Reshaping a minibinder for a NusG-like domain

The starting design is a helical minibinder of 80 residues with no reliably predicted way of sitting on its target, a NusG-like N-terminal domain-containing protein from Eubacteriales. Every structure and binding verdict here is computed, with no experiment behind it.

Target sequence: MWYVLKCQPGKAEEIMESCRKNISGQVLHDVFTFTYDRMKRYEGSWHTETSPMFPDCLFLETKDPAALHRELRPYLACMQADTEDRMLTEVRPEEEAFLRKAGGRNHHLKMSTGYIRNGITHITDGPLVGMERRIRRIDRHKRLASIEMPMPGMEKPVQAGLEITSKN

Starting binder: SRNLMYAMGYSAKQLAKAIKNGEKNLKVLKKEIKEAKKAGDKEALKEAQALYKKMKEILKDMKKEYPETKAEEAEEAKNN

Modelled complex:
């Protein structure tokens, strides 16, 4: 089961290291971030770059959610407001399943490829195969897709690399 | 080493809010400890006391850091 922890800007790496040191591996199975490939054009050619998919968010994997909450509770009780702005939220099973498949062992989404035919998007290779219904917008110029990823506290759409090789 | 959340680089405003929130929640937890003692629930008492001790440590560290952070922000404002 996955949880998302919101971090202050630029602090995700330091917090990941602290989680690994201070939380038992029996409670915290894994802690990681998600990244994706995007392509940028400069100096006359395309270059692949890695970007954070969920900026300032950590993913926490546990087999014992109650124990994870006990480990984090003293920090959250001090840091979290008494409003609905939660720092720690459960990833829904549908999103966890997608992200596990799309990111693989490295939690990284490589470029997808596809085509558009009669206004319909078809993904032929990469992490977005079978997830066409989650695609809200395609920017063919930037080779990016905006992906519907409903998670509490995530206000911005997420992006993934997508190259459209043909359109008619 | 610093606790998990202090590494986040909080502003003085954020620290003040976190201190206020932590003090509020310590009071709630103190009531939980009293209730666990009255009920004779030794497991609940042990867990609540451990949580109370850890929260008290975190709160102490935040209160120590707050004036230093506030002073640093004030000094930076003068230089800008």
């Amino acid at each position: 089961m996955w949880y998302v922890l919101k971090c202050q800007p630029g602090k995700a790496e330091e917090i990941m290291e602290s989680c690994r040191k201070n939380i038992s591996g029996q409670v915290l199975h894994d802690v990681f971030t998600f990244t994706y490939d995007r392509m940028k054009r400069y100096e006359g050619s395309w270059h692949t770059e890695t970007s954070p998919m969920f900026p300032d968010c950590l993913f926490l994997e546990t087999k014992d959610p109650a124990a994870l909450h006990r480990e984090l509770r003293p920090y959250l009780a001090c840091m979290q407001a008494d409003t609905e702005d939660r720092m720690l939220t459960e990833v829904r099973p549908e999103e966890e399943a997608f992200l596990r498949k799309a990111g693989g062992r490295n939690h990284h989404l490589k470029m997808s490829t596809g085509y558009i035919r009669n206004g319909i998007t078809h993904i032929t290779d990469g992490p977005l195969v079978g997830m066409e219904r989650r695609i809200r917008r395609i920017d063919r110029h930037k080779r990016l897709a905006s992906i519907e990823m409903p998670m509490p506290g995530m206000e911005k759409p997420v992006q993934a690399g997508l190259e459209i090789t043909s359109k008619n | 080493s610093r606790n998990l959340m202090y590494a986040m680089g909080y502003s003085a405003k954020q620290l003040a809010k976190a201190i206020k929130n932590g003090e509020k929640n310590l009071k709630v937890l103190k009531k939980e400890i009293k209730e666990a003692k009255k009920a004779g629930d030794k497991e609940a008492l042990k867990e609540a006391q451990a949580l109370y001790k850890k929260m008290k440590e975190i709160l102490k560290d935040m209160k120590k850091e707050y004036p230093e952070t506030k002073a640093e922000e004030a000094e930076e404002a003068k230089n800008n």

Each design makes replacements in the incumbent, the best binder so far, and is compared with it.

Problem: Would Gln14→Trp, in helix 2, be a predicted gain or loss for binding?

Solution: Neither. Tryptophan offers a broad ring for burial, but the binder finds no settled position with either side chain. The starting design remains the incumbent.

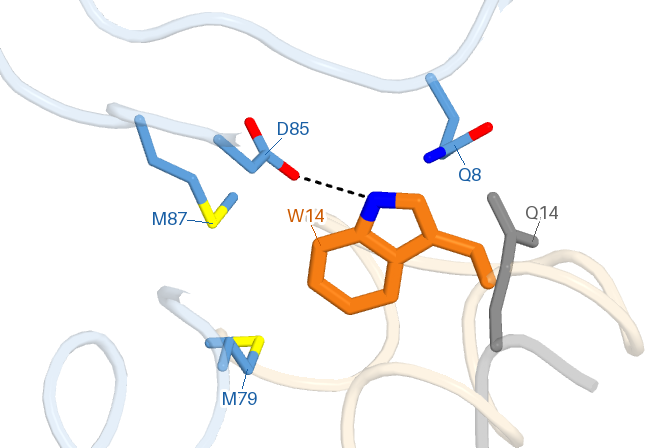
Gln14→Trp near target Gln8, Met79, Asp85 and Met87, with the old side chain gray, the new one orange and target residues blue. In every panel, a dashed line is a polar contact in that particular model; the text counts only contacts that most of the models share.

Problem: Gly9→Glu/Lys54→Met, in a loop and helix 3: keep or toss?

Solution: Toss; predicted binding worsens. The loop gives up a flexible glycine and the helix a positive charge, but with the binder's placement still uncertain, no contact explains the decline.

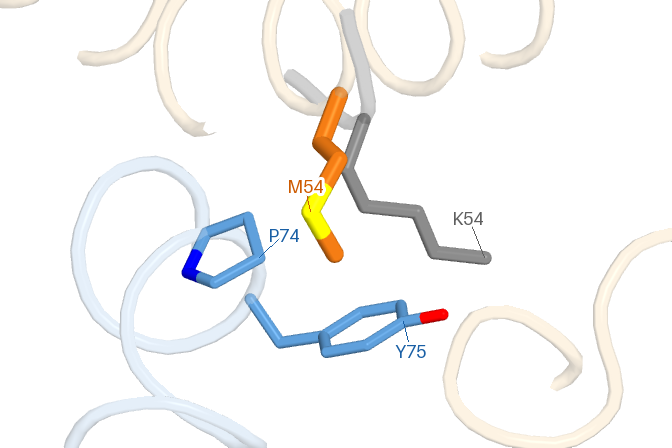
Lys54→Met near target Pro74 and Tyr75.

Problem: Is Lys24→Pro/Glu32→Trp, both in helix 2, predicted to be the better binder?

Solution: No, predicted worse, again without dependable docking. Proline lacks the backbone NH used in helical hydrogen bonding and may disturb the helix, though its effect cannot be separated from tryptophan's.

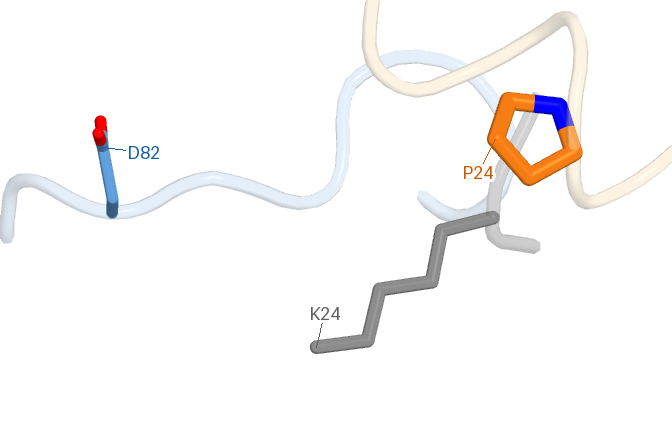
Lys24→Pro near target Asp82.

Problem: Is Leu4→Ala/Glu32→Arg, in helices 1 and 2, an upgrade or a downgrade?

Solution: A predicted downgrade. One replacement trims hydrophobic surface and the other reverses a charge. No trustworthy interface shows which matters.

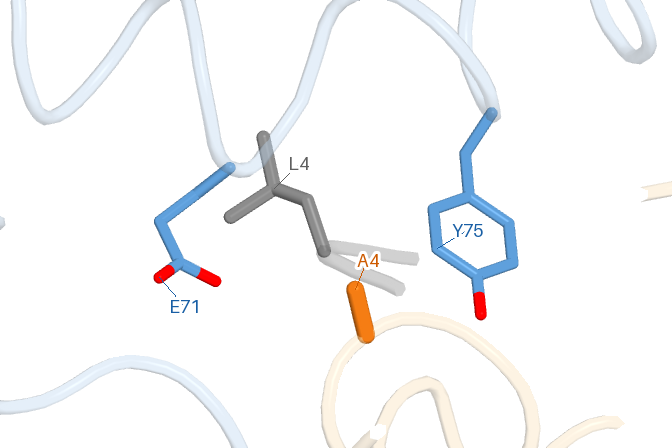
Leu4→Ala near target Glu71 and Tyr75, with the old binder laid onto the new pose.

Problem: Would Asn21→Met/Gly22→Tyr, in helix 2, be a gain or a loss?

Solution: A predicted loss. These neighbors both grow larger and more hydrophobic, yet the binder still has no clear seat, so the cause is unresolved.

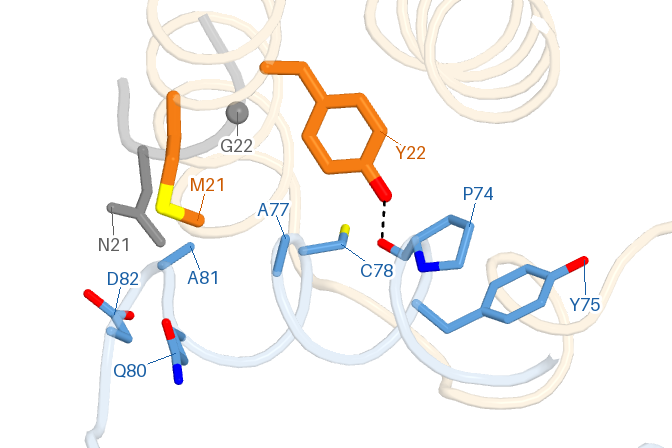
Asn21→Met/Gly22→Tyr near target Pro74, Tyr75, Ala77, Cys78, Gln80, Ala81 and Asp82.

Problem: Ala7→Pro/Met8→Glu, in helix 1: keep or toss?

Solution: Either; predicted binding hardly moves, and the incumbent stays. Neither version docks convincingly, so the tie says little about whether a working interface would tolerate proline or charge here.

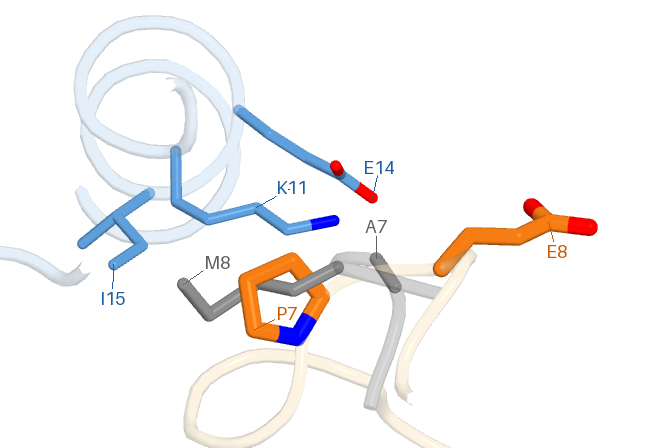
Ala7→Pro/Met8→Glu near target Lys11, Glu14 and Ile15, with the old binder laid onto the new pose.

Problem: Is Leu51→Glu, in helix 3, predicted to be the better binder?

Solution: No, predicted comparable. Leucine had no reliable contacts, whereas glutamate forms a salt bridge with target Arg73. That charge pair is evidently insufficient, and the replacement is dropped.

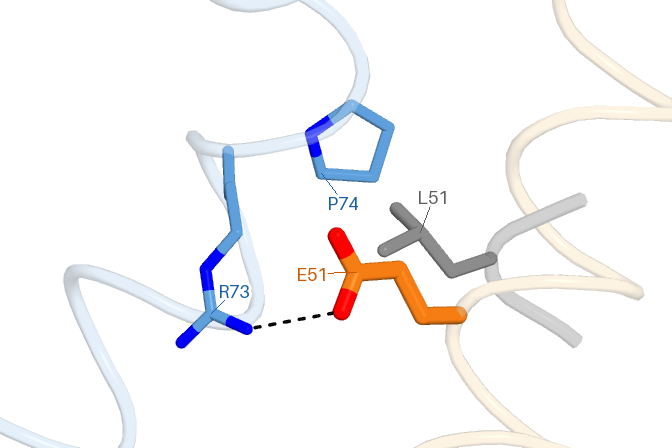
Leu51→Glu near target Arg73 and Pro74.

Problem: Is Ala18→Glu/Glu47→Lys, in helices 2 and 3, an upgrade or a downgrade?

Solution: A downgrade in the prediction. A small side chain becomes charged and an acid becomes a base, but the placement remains too uncertain to blame either.

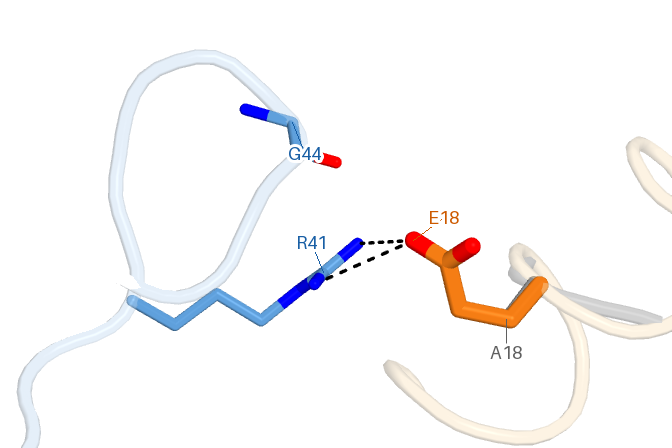
Ala18→Glu near target Arg41 and Gly44, with the old binder laid onto the new pose.

Problem: Would Tyr6→His/Asn25→Tyr, in helices 1 and 2, be a gain or a loss?

Solution: A large predicted gain, and this design becomes the incumbent. The previously unsettled binder now has a defined position. Its Tyr25 hydrogen-bonds to target Arg73 and lies against Arg73 and Ala77, while its His6 only grazes target Glu14. Tyrosine's ring and hydroxyl plausibly suit a patch that is partly nonpolar and partly charged, but the two replacements share the credit.

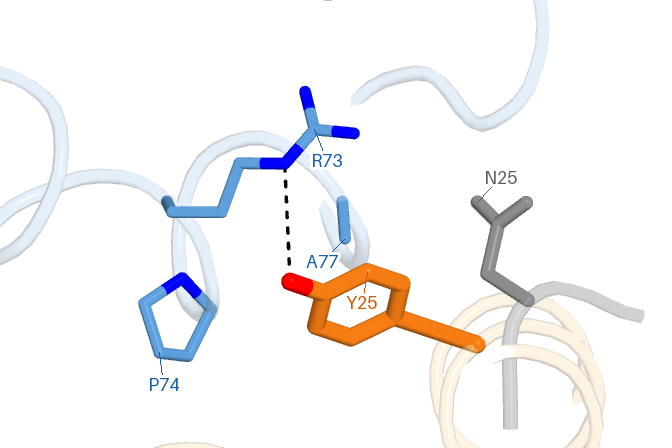
Asn25→Tyr near target Arg73, Pro74 and Ala77.

Problem: Gln14→Glu, in helix 2: keep or toss?

Solution: Toss; binding is predicted to weaken. The binder's glutamine hydrogen-bonds to target Gln8, which glutamate merely brushes. The two are nearly the same size, so the likely cost is exchanging a neutral hydrogen-bond donor for a charged group that can only accept.

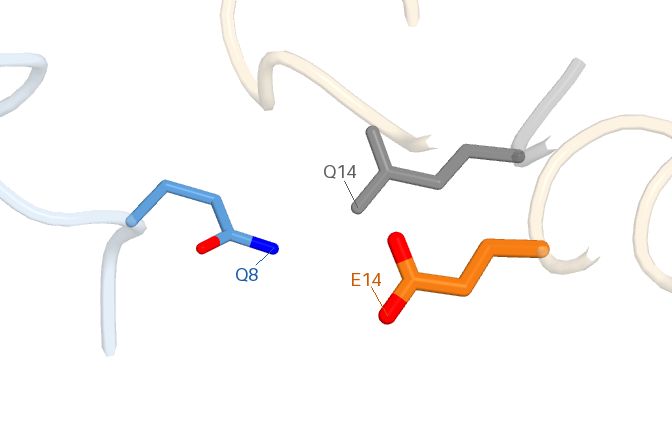
Gln14→Glu near target Gln8.

Problem: Is Asn21→Ile, in helix 2, predicted to be the better binder?

Solution: No, predicted far worse. The binder's Asn21 hydrogen-bonds to the backbone of target Cys78 and rests against Cys78 and Ala81. With isoleucine, the defined binding position disappears. Its side chain cannot make that bond, and its branching close to the backbone may crowd a tight spot.

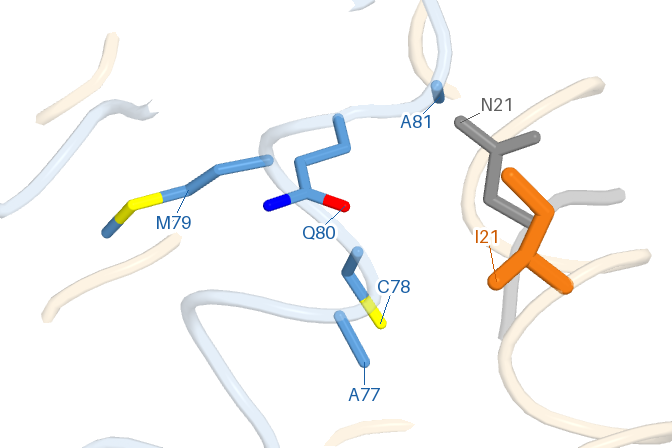
Asn21→Ile near target Ala77, Cys78, Met79, Gln80 and Ala81.

Problem: Is Tyr25→Glu, in helix 2, an upgrade or a downgrade?

Solution: A predicted upgrade, and the new incumbent. Glutamate turns tyrosine's hydrogen bond with target Arg73 into a salt bridge and keeps the contact with target Ala77, suggesting that complementary charge is worth more here than a ring. Elsewhere, binder Leu4 gains packing on target Met79. Binder Asn21 loses its hydrogen bond to the target backbone, so that bond appears dispensable.

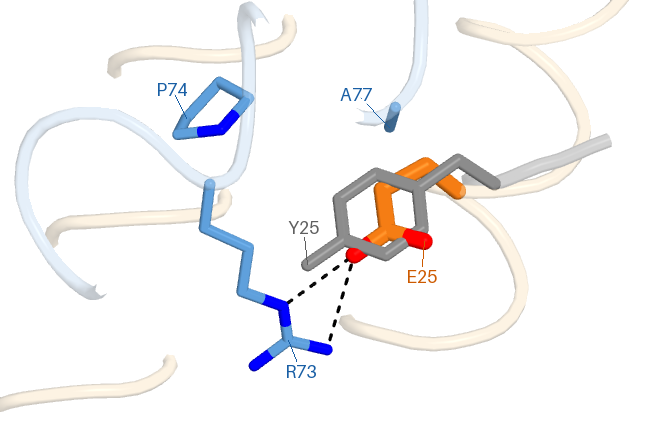
Tyr25→Glu near target Arg73, Pro74 and Ala77.

Problem: Would His6→Tyr/Asn21→Leu, in helices 1 and 2, be a gain or a loss?

Solution: A predicted loss. Tyrosine has no lasting target contact where histidine skimmed target Glu14. Leucine presses on target Cys78, where asparagine only lightly met Ala77, Cys78 and Gln80, but binder Leu4 comes away from target Ile15. Bulk at position 21 may unseat helix 1, although the paired replacement leaves this uncertain.

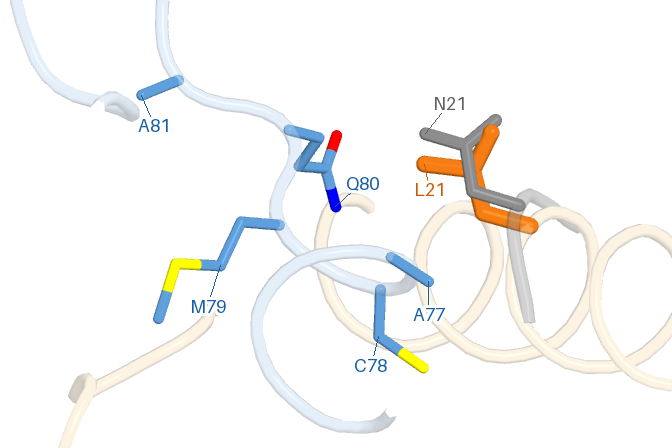
Asn21→Leu near target Ala77, Cys78, Met79, Gln80 and Ala81.

Problem: Gly9→Leu/Met55→Ile, in a loop and helix 3: keep or toss?

Solution: Toss; predicted binding falls sharply. Leucine reaches target Met79, whereas glycine just touched target Lys11. Isoleucine keeps methionine's contact with target Pro74 but loses Cys78. Binder Met8 gains target Leu5, and binder Tyr10 gains target Gln8 and Lys11. However, binder Leu4 leaves target Met79, and binder Glu25 and Glu32 lose their salt bridges to target Arg73. The new contacts seem a poor trade for those anchors.

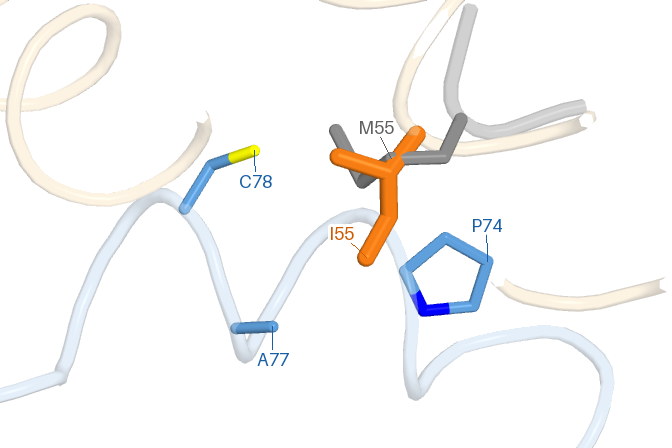
Met55→Ile near target Pro74, Ala77 and Cys78.

Problem: Is Met8→Gln/Lys17→Asp, in helices 1 and 2, predicted to be the better binder?

Solution: No, predicted worse. Binder Met8 nestles against target Ile15 and Met79, while glutamine holds no steady contact, and neither residue at position 17 has one. The binder shifts: its Leu4 loses target Ile15 and a backbone hydrogen bond to Ser18, and its Met5 loses target Tyr75. Its Tyr10 now meets target Glu14 and its Glu25 pairs with target Arg86, without making up the difference. A polar amide probably suits this oily patch poorly, though aspartate may also contribute.

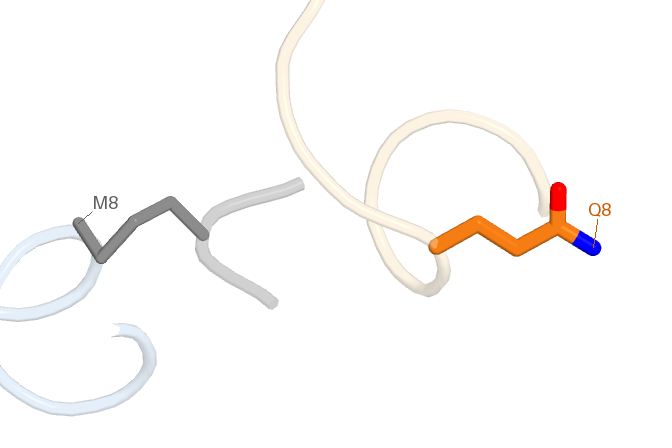
Met8→Gln, with the old binder laid onto the new pose and no target residue close enough to draw.

Problem: Is Tyr10→Arg, in the loop after helix 1, an upgrade or a downgrade?

Solution: A predicted downgrade. Tyrosine lightly touches target Gln8 and Met79. Arginine forms a salt bridge with target Glu14 but also lies against the positive target Lys11. Binder Asn21 regains its hydrogen bond to the target Cys78 backbone, while binder Leu4 loses target Met79. Repulsion and lost packing may outweigh the new bonds.

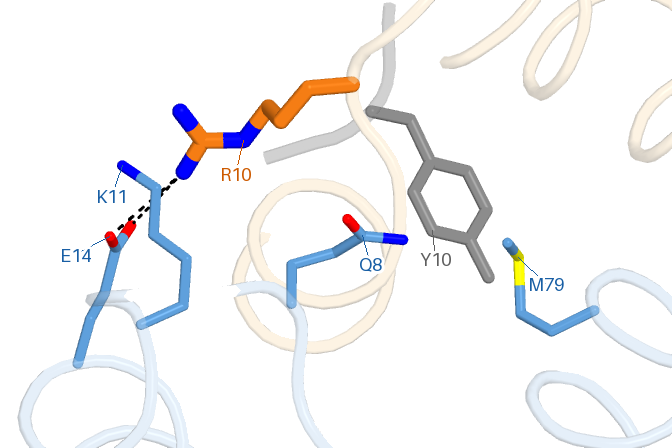
Tyr10→Arg near target Gln8, Lys11, Glu14 and Met79.

Problem: Would Met5→Ala/Met8→Phe, in helix 1, be a gain or a loss?

Solution: A loss, by prediction. Binder Met5 spans target Tyr75, Cys78 and Met79, contacts that alanine gives up. Phenylalanine keeps target Met79 and exchanges Ile15 for Tyr75, while binder Leu4 loses both target Ile15 and Met79. The flexible methionines together seem to fill this surface better than a methyl group and a rigid ring.

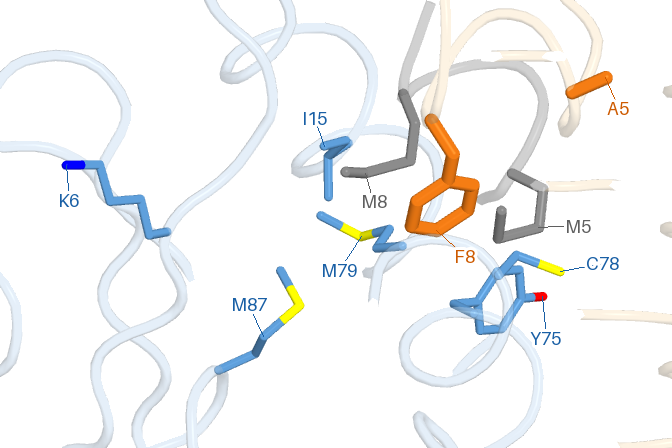
Met5→Ala/Met8→Phe near target Lys6, Ile15, Tyr75, Cys78, Met79 and Met87.

Problem: Ser1→Ala/Asn21→Gly, at the N-terminus and in helix 2: keep or toss?

Solution: Keep; predicted binding improves. Position 1 has no steady target contact either way. Glycine only skims target Ala77 and Ala81, where asparagine skimmed Ala77, Cys78 and Gln80. Binder Leu4 gains target Cys19 and binder Lys17 gains target Asp82, although binder Met55 loses target Cys78. Removing a side chain may let helix 2 settle more comfortably, but glycine is not tested alone.

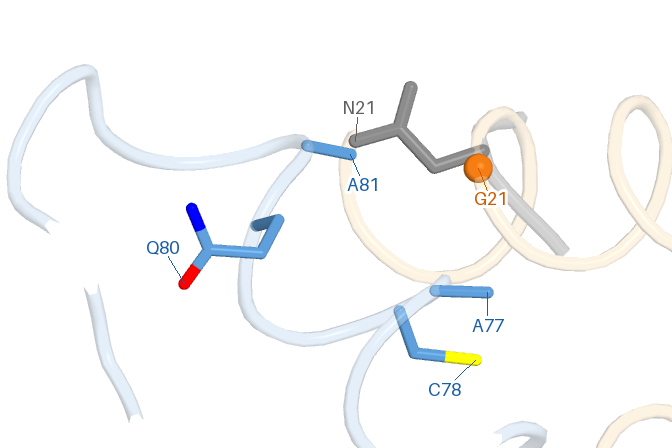
Asn21→Gly near target Ala77, Cys78, Gln80 and Ala81.

This design is the best overall. It carries Ser1→Ala/Tyr6→His/Asn21→Gly/Asn25→Glu, has a confidently modelled interface, and is predicted to bind far better than the start.

Final binder: ARNLMHAMGYSAKQLAKAIKGGEKELKVLKKEIKEAKKAGDKEALKEAQALYKKMKEILKDMKKEYPETKAEEAEEAKNN

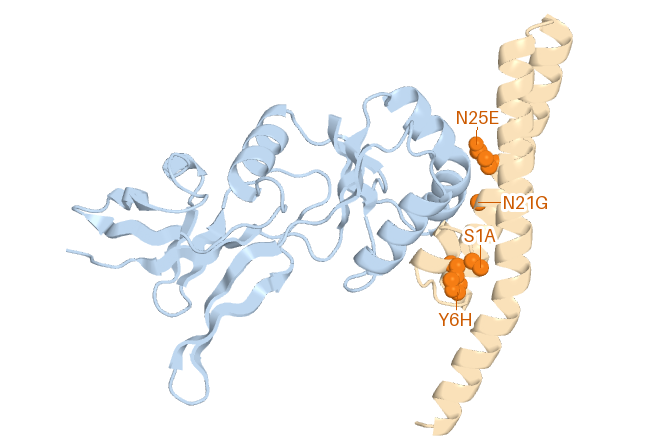
The final complex, with the target pale blue, the binder pale orange and side chains that differ from the start shown as orange spheres.

What does this target want? The predictions favor aliphatic side chains at binder positions 4, 5 and 8, where leucine and methionines cover target Ile15, Cys19, Tyr75, Cys78 and Met79. Binder Leu51, Lys54, Met55, Ile58 and Met62 extend the packing along target Arg73, Pro74, Tyr75 and Cys78. The predictions also favor an acid at binder position 25, which joins Glu32 in pairing with target Arg73, and a neutral amide at position 14, which in the final model hydrogen-bonds to target Asp82. Position 21 appears best kept small.

The predictions disfavor bulky hydrophobic residues at binder position 21, an acid at 14, a positive charge beside target Lys11, and replacements that gain a contact while loosening helix 1 or the salt bridges to target Arg73.